The target was the regulatory protein FmdB zinc ribbon domain-containing protein from bacteria.

Target sequence: MKFLYKFACFDCRVAFKRRATKESNTGSTWQADSEVVHNCPNCGRRMAFLGRNFRAPKQSDKNRWQSAMLLWEAGFRYCGSGYHEDPALPESKAEAIEFIKNNLSHTQRIASGSCWEKYI

Starting minibinder sequence: GPVTFESYEELFDYFDVDELIKQYADDPSEAVVEKIMNILESQLKEEGVTEITYKELKEYVKEAVEEYYKQLQ

Here is the predicted structure of the unmutated complex.
């Protein structure tokens, strides 16, 4: 099993596949945070841990990147096996704002300390 | 421990190079090659990989980028 996860720099709108655990044989697709800090190779800022299943939008697609950022801030991660019954995470800013309001109990909303209350 | 690769196909799968190409595909192909090379250099350095030459890697990246852009026509 691969132990690489997706980290994103929202400022640069780019994602990278990196390890998220200090030990090579550990990790879960349901992991909410990284044990390892990675900095963006473009700007040097700390990258956000998005999860194993994240598929980065095109760098030029600001709308999809804004959706990913809002979902990440709200505590969503791109995690799991894909066999849950909750709806797929949206791909536009407008859909993300509405989705967050209506999906606070979502299976993929697994991060603690999220700032989602700003969007209600 | 350091990661080793038996082929450039294995390296490309490990670092998800095809998805990196897609991320930058609105840019000119030459710019995409340069961006991917910068990213891969950073990733290889972080993983402690020392056996890959820059010139050889760049030729493989150029080929992959060119093939992707050919399919867009």
């Amino acid at each position: 099993m691969k132990f690489l996860y997706k980290f994103a720099c929202f400022d640069c709108r780019v994602a990278f596949k990196r390890r998220a655990t200090k030990e090579s044989n550990t990790g879960s697709t349901w992991q909410a945070d990284s044990e390892v800090v990675h900095n963006c190779p473009n700007c040097g800022r700390r990258m956000a841990f998005l999860g194993r299943n994240f598929r980065a939008p095109k760098q030029s697609d600001k709308n999809r990147w804004q959706s990913a950022m809002l979902l990440w801030e709200a505590g969503f991660r791109y995690c799991g096996s894909g066999y849950h019954e909750d709806p797929a995470l949206p791909e536009s800013k407008a859909e993300a704002i509405e989705f967050i309001k209506n999906n606070l109990s979502h299976t993929q909303r697994i991060a603690s300390g999220s700032c989602w209350e700003k969007y209600i | 421990g350091p990661v080793t690769f038996e082929s450039y196909e294995e390296l490309f799968d490990y670092f998800d190079v095809d998805e990196l190409i897609k991320q930058y595909a609105d840019d000119p192909s030459e710019a995409v090659v340069e961006k991917i090379m910068n990213i891969l250099e950073s990733q290889l350095k972080e993983e402690g990989v020392t056996e890959i030459t820059y010139k050889e890697l760049k030729e493989y990246v150029k080929e992959a980028v060119e093939e992707y852009y050919k399919q867009l026509q």

All structures and binding outcomes described here were predicted by computation, not measured.

The first candidate carried the binder mutations Asp26→Glu, in a loop, and Glu46→Tyr, in helix 3. The starting design had no reliable placement on the target, so neither old residue had assignable contacts. The pair gave a predicted loss. It was not reliably placed either, leaving the cause unclear, and the starting design remained the current lead.

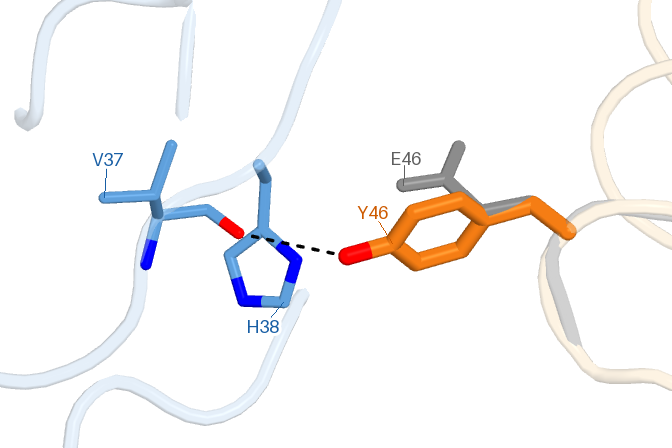
Glu46→Tyr near target Val37 and His38, with the old binder laid onto the new pose, the old side chain gray, the new one orange and target residues blue. Here and below, any dashes link polar atoms that lie close in one sampled model; a bond that most other predictions lack is treated as absent in the text.

Next came Gln23→Val in helix 2, with Ile39→Gln and Glu46→Val in helix 3, again at positions without known contacts. This candidate was expected to be a weaker binder. No dependable complex emerged to explain why.

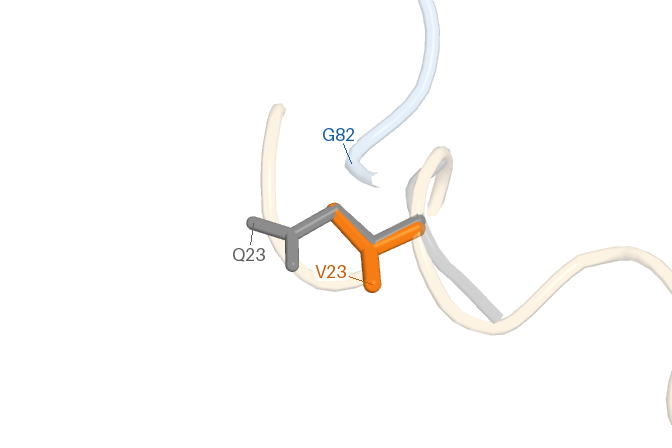
Gln23→Val near target Gly82, with the old binder overlaid on the new pose.

Gln43→Met and Glu47→Asp changed two other helix 3 residues with no established partners. The predicted gain was large, and this became the current lead. The binder now had a defined position, with Met43 lying against target Phe16 and Arg18, and Asp47 forming a salt bridge to that arginine. A flexible nonpolar side chain beside an acid plausibly suited this aromatic, positively charged patch, though neither mutation was tested alone.

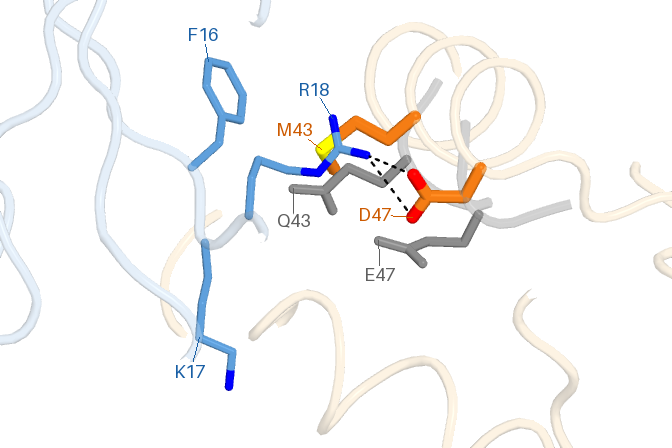
Gln43→Met and Glu47→Asp with target Phe16, Lys17 and Arg18.

Gln71→Ser altered a helix 4 residue that made no consistent target contact. The candidate was expected to be a stronger binder and was carried forward. Ser71 had no regular partner either, so the contacts did not explain the gain.

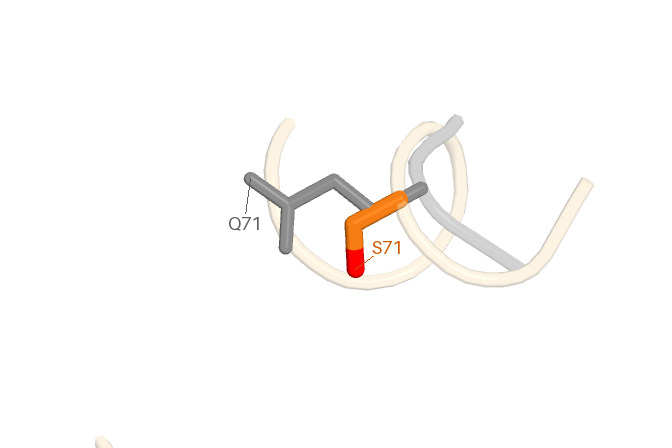
Gln71→Ser, with no target residue close enough to draw.

Ala25→Ser in helix 2 was paired with Ile39→Ala. Ala25 had no lasting contact, while Ile39 rested on target Phe16 and Pro41. A large predicted gain made this the current lead. Ala39 kept both partners, and Ser25 grazed target Lys58. Binder Lys35 gained a hydrogen bond to target Gln59, while binder Tyr24 lost one to target Asn42. A smaller residue at 39 may have let the helix settle differently, but the two effects could not be separated.

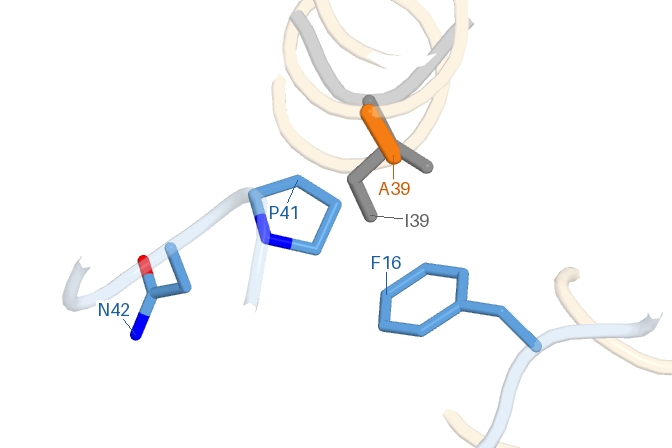
Ile39→Ala with target Phe16, Pro41 and Asn42.

Tyr14→Phe in helix 1 and Asp16→His in the following loop replaced residues that lay against target Leu4 and Lys17, respectively. The result was a large predicted loss, and the binder's position became uncertain. Removing the tyrosine hydroxyl, or a negative charge beside the target lysine, might have contributed.

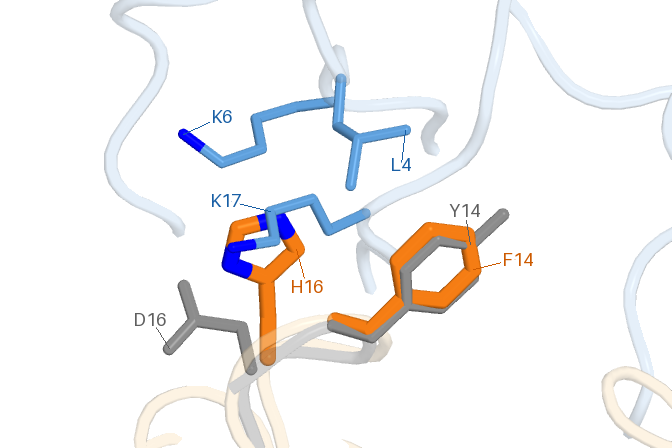
Tyr14→Phe and Asp16→His, overlaid on the earlier pose, with target Leu4, Lys6 and Lys17.

Lys22→Tyr changed a helix 2 residue that only brushed target Lys58. This candidate was expected to be a far weaker binder. It had no reliable placement, so contacts could not show why the aromatic ring was unfavorable in this sequence.

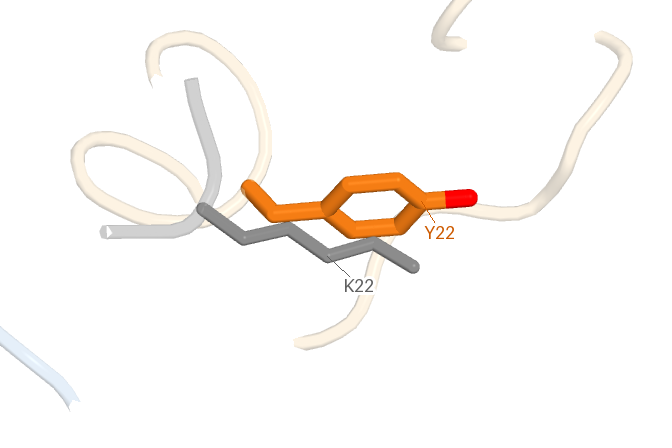
Lys22→Tyr, with no target residue within drawing distance.

Tyr14→Ile and Met43→Ser replaced the binder's ring against target Leu4 and its methionine against target Phe16 and Arg18. A large predicted loss followed, with no well-defined complex. Short, polar serine probably could not cover the same surface, and branched isoleucine may have been a poor substitute for a flat ring.

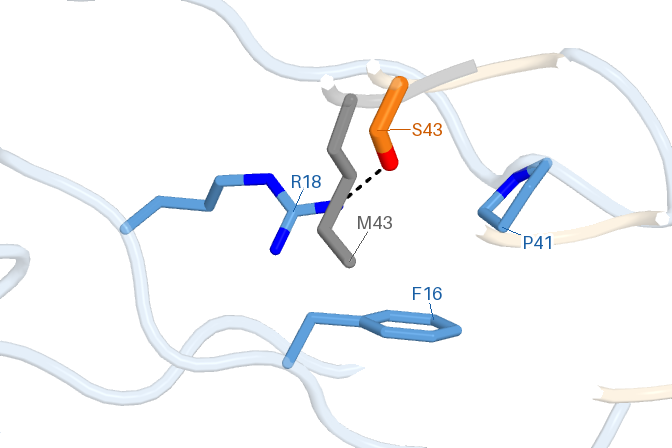
Met43→Ser with target Phe16, Arg18 and Pro41.

Asp26→Val changed the loop residue that formed a salt bridge with target Lys58 and both touched and hydrogen-bonded to target Ser60. The predicted loss was large, and the binder was no longer reliably placed. Valine could supply neither polar interaction, suggesting that the aspartate helped anchor the loop.

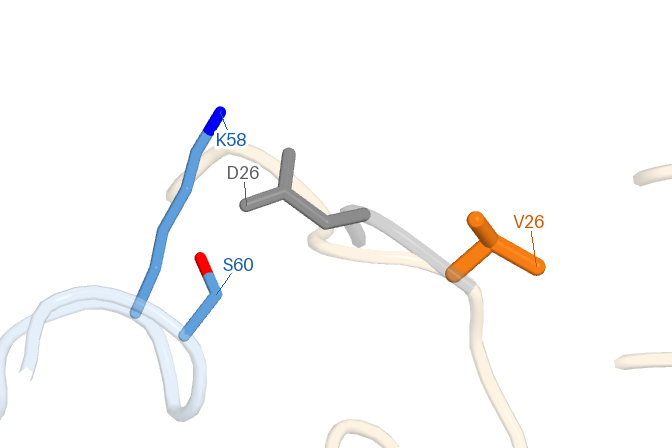
Asp26→Val, laid onto the earlier pose, with target Lys58 and Ser60.

Asp13→Tyr and Phe15→Tyr in helix 1 came with Met43→Ala. Asp13 had a backbone hydrogen bond to target Lys17, Phe15 skimmed target Lys17 and Arg18, and Met43 covered target Phe16 and Arg18. The combination was expected to be a much weaker binder. Both tyrosines preserved the old contacts, but Ala43 reached only the arginine, and binder Ala39 and Ser42 came away from target Pro41. Binder Glu19 gained a salt bridge to target Arg55, and binder Asn38 a hydrogen bond to target Asn42. These apparently could not compensate for the lost nonpolar packing.

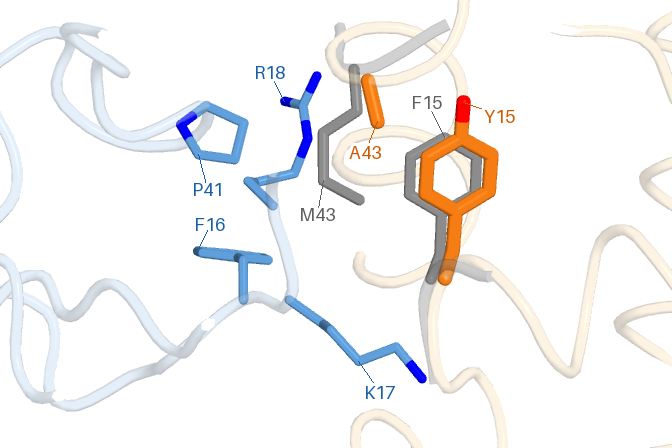
Met43→Ala and Phe15→Tyr with target Phe16, Lys17, Arg18 and Pro41.

Another candidate combined Gln23→Asp, Ser25→Gly and, in helix 3, Ser42→Asn. Gln23 hydrogen-bonded to the backbone of target Ala15, touched target Ala56 and shared a backbone-to-backbone hydrogen bond with target Gln59. Ser25 grazed target Lys58, and Ser42 met target Pro41. The outcome was a large predicted loss, without a trustworthy placement. Aspartate may have been unable to replace glutamine's hydrogen-bond donor, and glycine may have loosened helix 2.

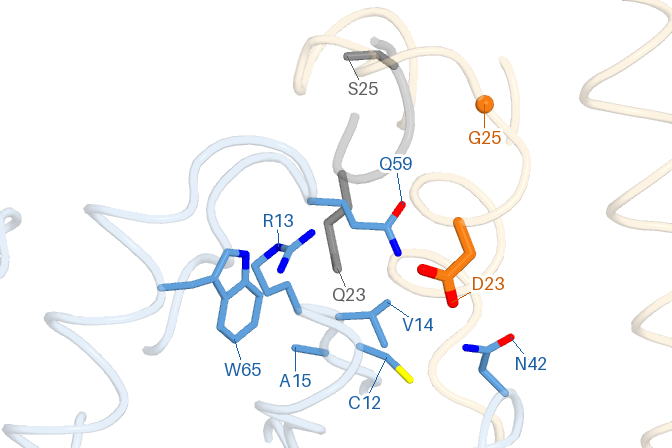
Gln23→Asp and Ser25→Gly, overlaid on the earlier pose, with target residues including Val14, Ala15, Gln59 and Trp65.

Asp16→Leu and Asp26→Thr replaced two loop acids, the first lying against target Lys17 and the second bonded to target Lys58 and Ser60. This candidate was expected to be a far weaker binder, and its position was unresolved. The result fitted a need for charge at 26, although Leu16 could also have been responsible.

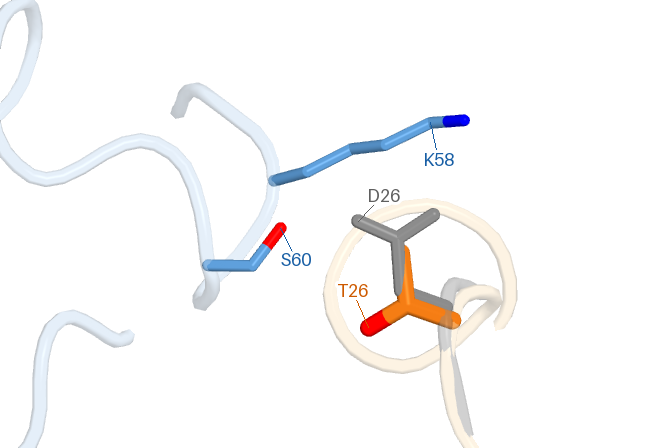
Asp26→Thr with target Lys58 and Ser60.

Asp16→Gly, Lys22→Tyr and Ser42→Val were then tried together. The old residues had respectively rested on target Lys17, brushed target Lys58 and met target Pro41. They produced a predicted gain and a new current lead. Gly16 hardly reached target Lys17, Tyr22 lay against target Pro57 and Lys58, and Val42 stayed on target Pro41. Binder Met43 now reached that proline too, binder Asp13 added a salt bridge to target Lys17, and binder Glu46 lost a hydrogen bond to target His38. Since Tyr22 alone had been unfavorable, its fit probably depended on a more flexible loop, the more nonpolar valine, or both.

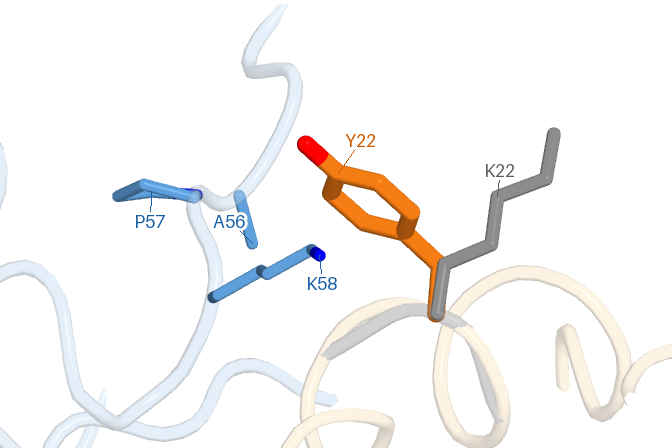
Lys22→Tyr with target Ala56, Pro57 and Lys58.

Asp13→Ser, Tyr22→Lys and Glu46→Met followed. Asp13 held target Lys17 through a salt bridge and a backbone hydrogen bond, Tyr22 covered target Pro57 and Lys58, and Glu46 formed a salt bridge with target Arg18. The predicted loss was large, and no dependable complex remained. Removing two acids facing basic residues was a plausible cause, though losing the ring may also have mattered.

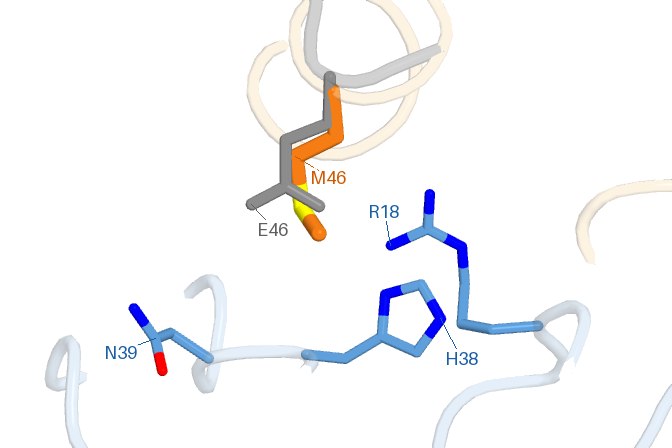
Glu46→Met, laid onto the earlier pose, with target Arg18, His38 and Asn39.

Ala39→Ser and Glu41→Lys were made in helix 3, where Ala39 touched target Phe16 and Pro41 and Glu41 had no regular partner. Predicted binding was essentially unchanged, and the current lead stayed. Ser39 retained the packing, and both it and binder Tyr24 gained hydrogen bonds to target Asn42. Those bonds perhaps only repaid the cost of shedding water.

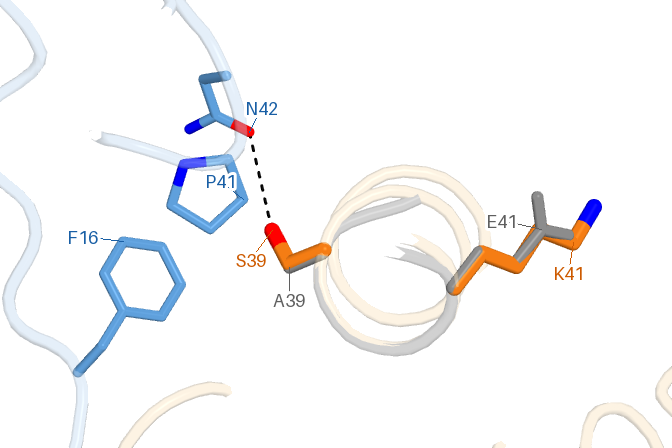
Ala39→Ser and Glu41→Lys with target Phe16, Pro41 and Asn42.

Ser29→Ala and Met37→Ile changed two helix 3 residues without persistent target contacts. The candidate was predicted to be about level with the current lead and was not kept. Neither new residue engaged the target, which probably accounted for the neutral result.

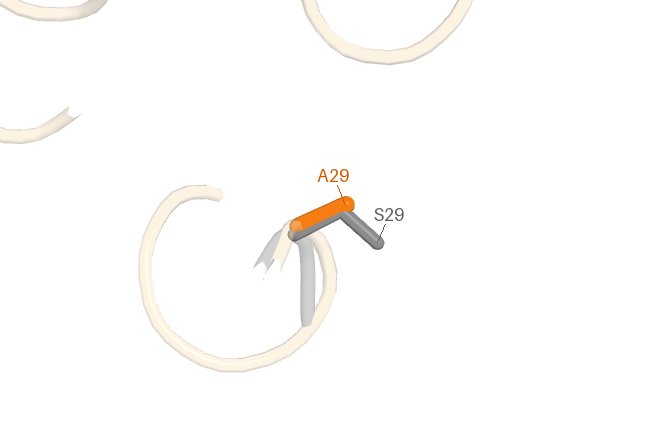
Ser29→Ala, with no target residue near enough to show.

The best design overall carried Asp16→Gly, Lys22→Tyr, Ala25→Ser, Ile39→Ala, Ser42→Val, Gln43→Met, Glu47→Asp and Gln71→Ser. It had a confidently modelled interface and was expected to be a far stronger binder than the starting design.

Final sequence: GPVTFESYEELFDYFGVDELIYQYSDDPSEAVVEKIMNALEVMLKEDGVTEITYKELKEYVKEAVEEYYKSLQ

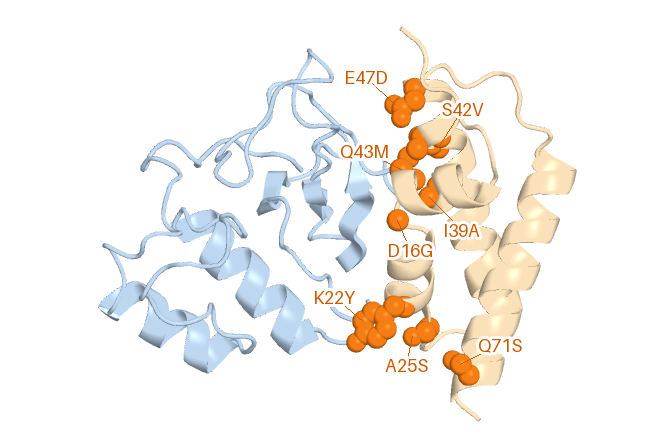
The final complex, with the target pale blue, the binder pale orange and side chains that differ from the start as orange spheres.

The predictions favored a compact nonpolar face on helix 3 against target Phe16 and Pro41: a small residue at binder position 39 (alanine or serine), valine at 42 and the longer methionine at 43. Binder Leu20 also covered target Phe16. Around this patch they favored acids facing the target's positive charges, with binder Asp13 at target Lys17, Asp26 at target Lys58, and Glu46 and Asp47 at target Arg18.

Binder Gln23 supplied hydrogen bonds to the target backbone, and Lys35 one to target Gln59. Binder tyrosines extended the packing: Tyr14 on target Leu4, Tyr24 on target Val14 and Gln59, and Tyr22 on target Pro57 and Lys58, the last favored only alongside Gly16 and Val42.

The clearest changes to avoid were replacing binder Asp26 with a nonpolar residue and introducing Tyr22 alone. With less certainty, because the mutations came in groups, the predictions also argued against shortening Met43, replacing Tyr14 or Gln23, and removing the acids at 13 and 46.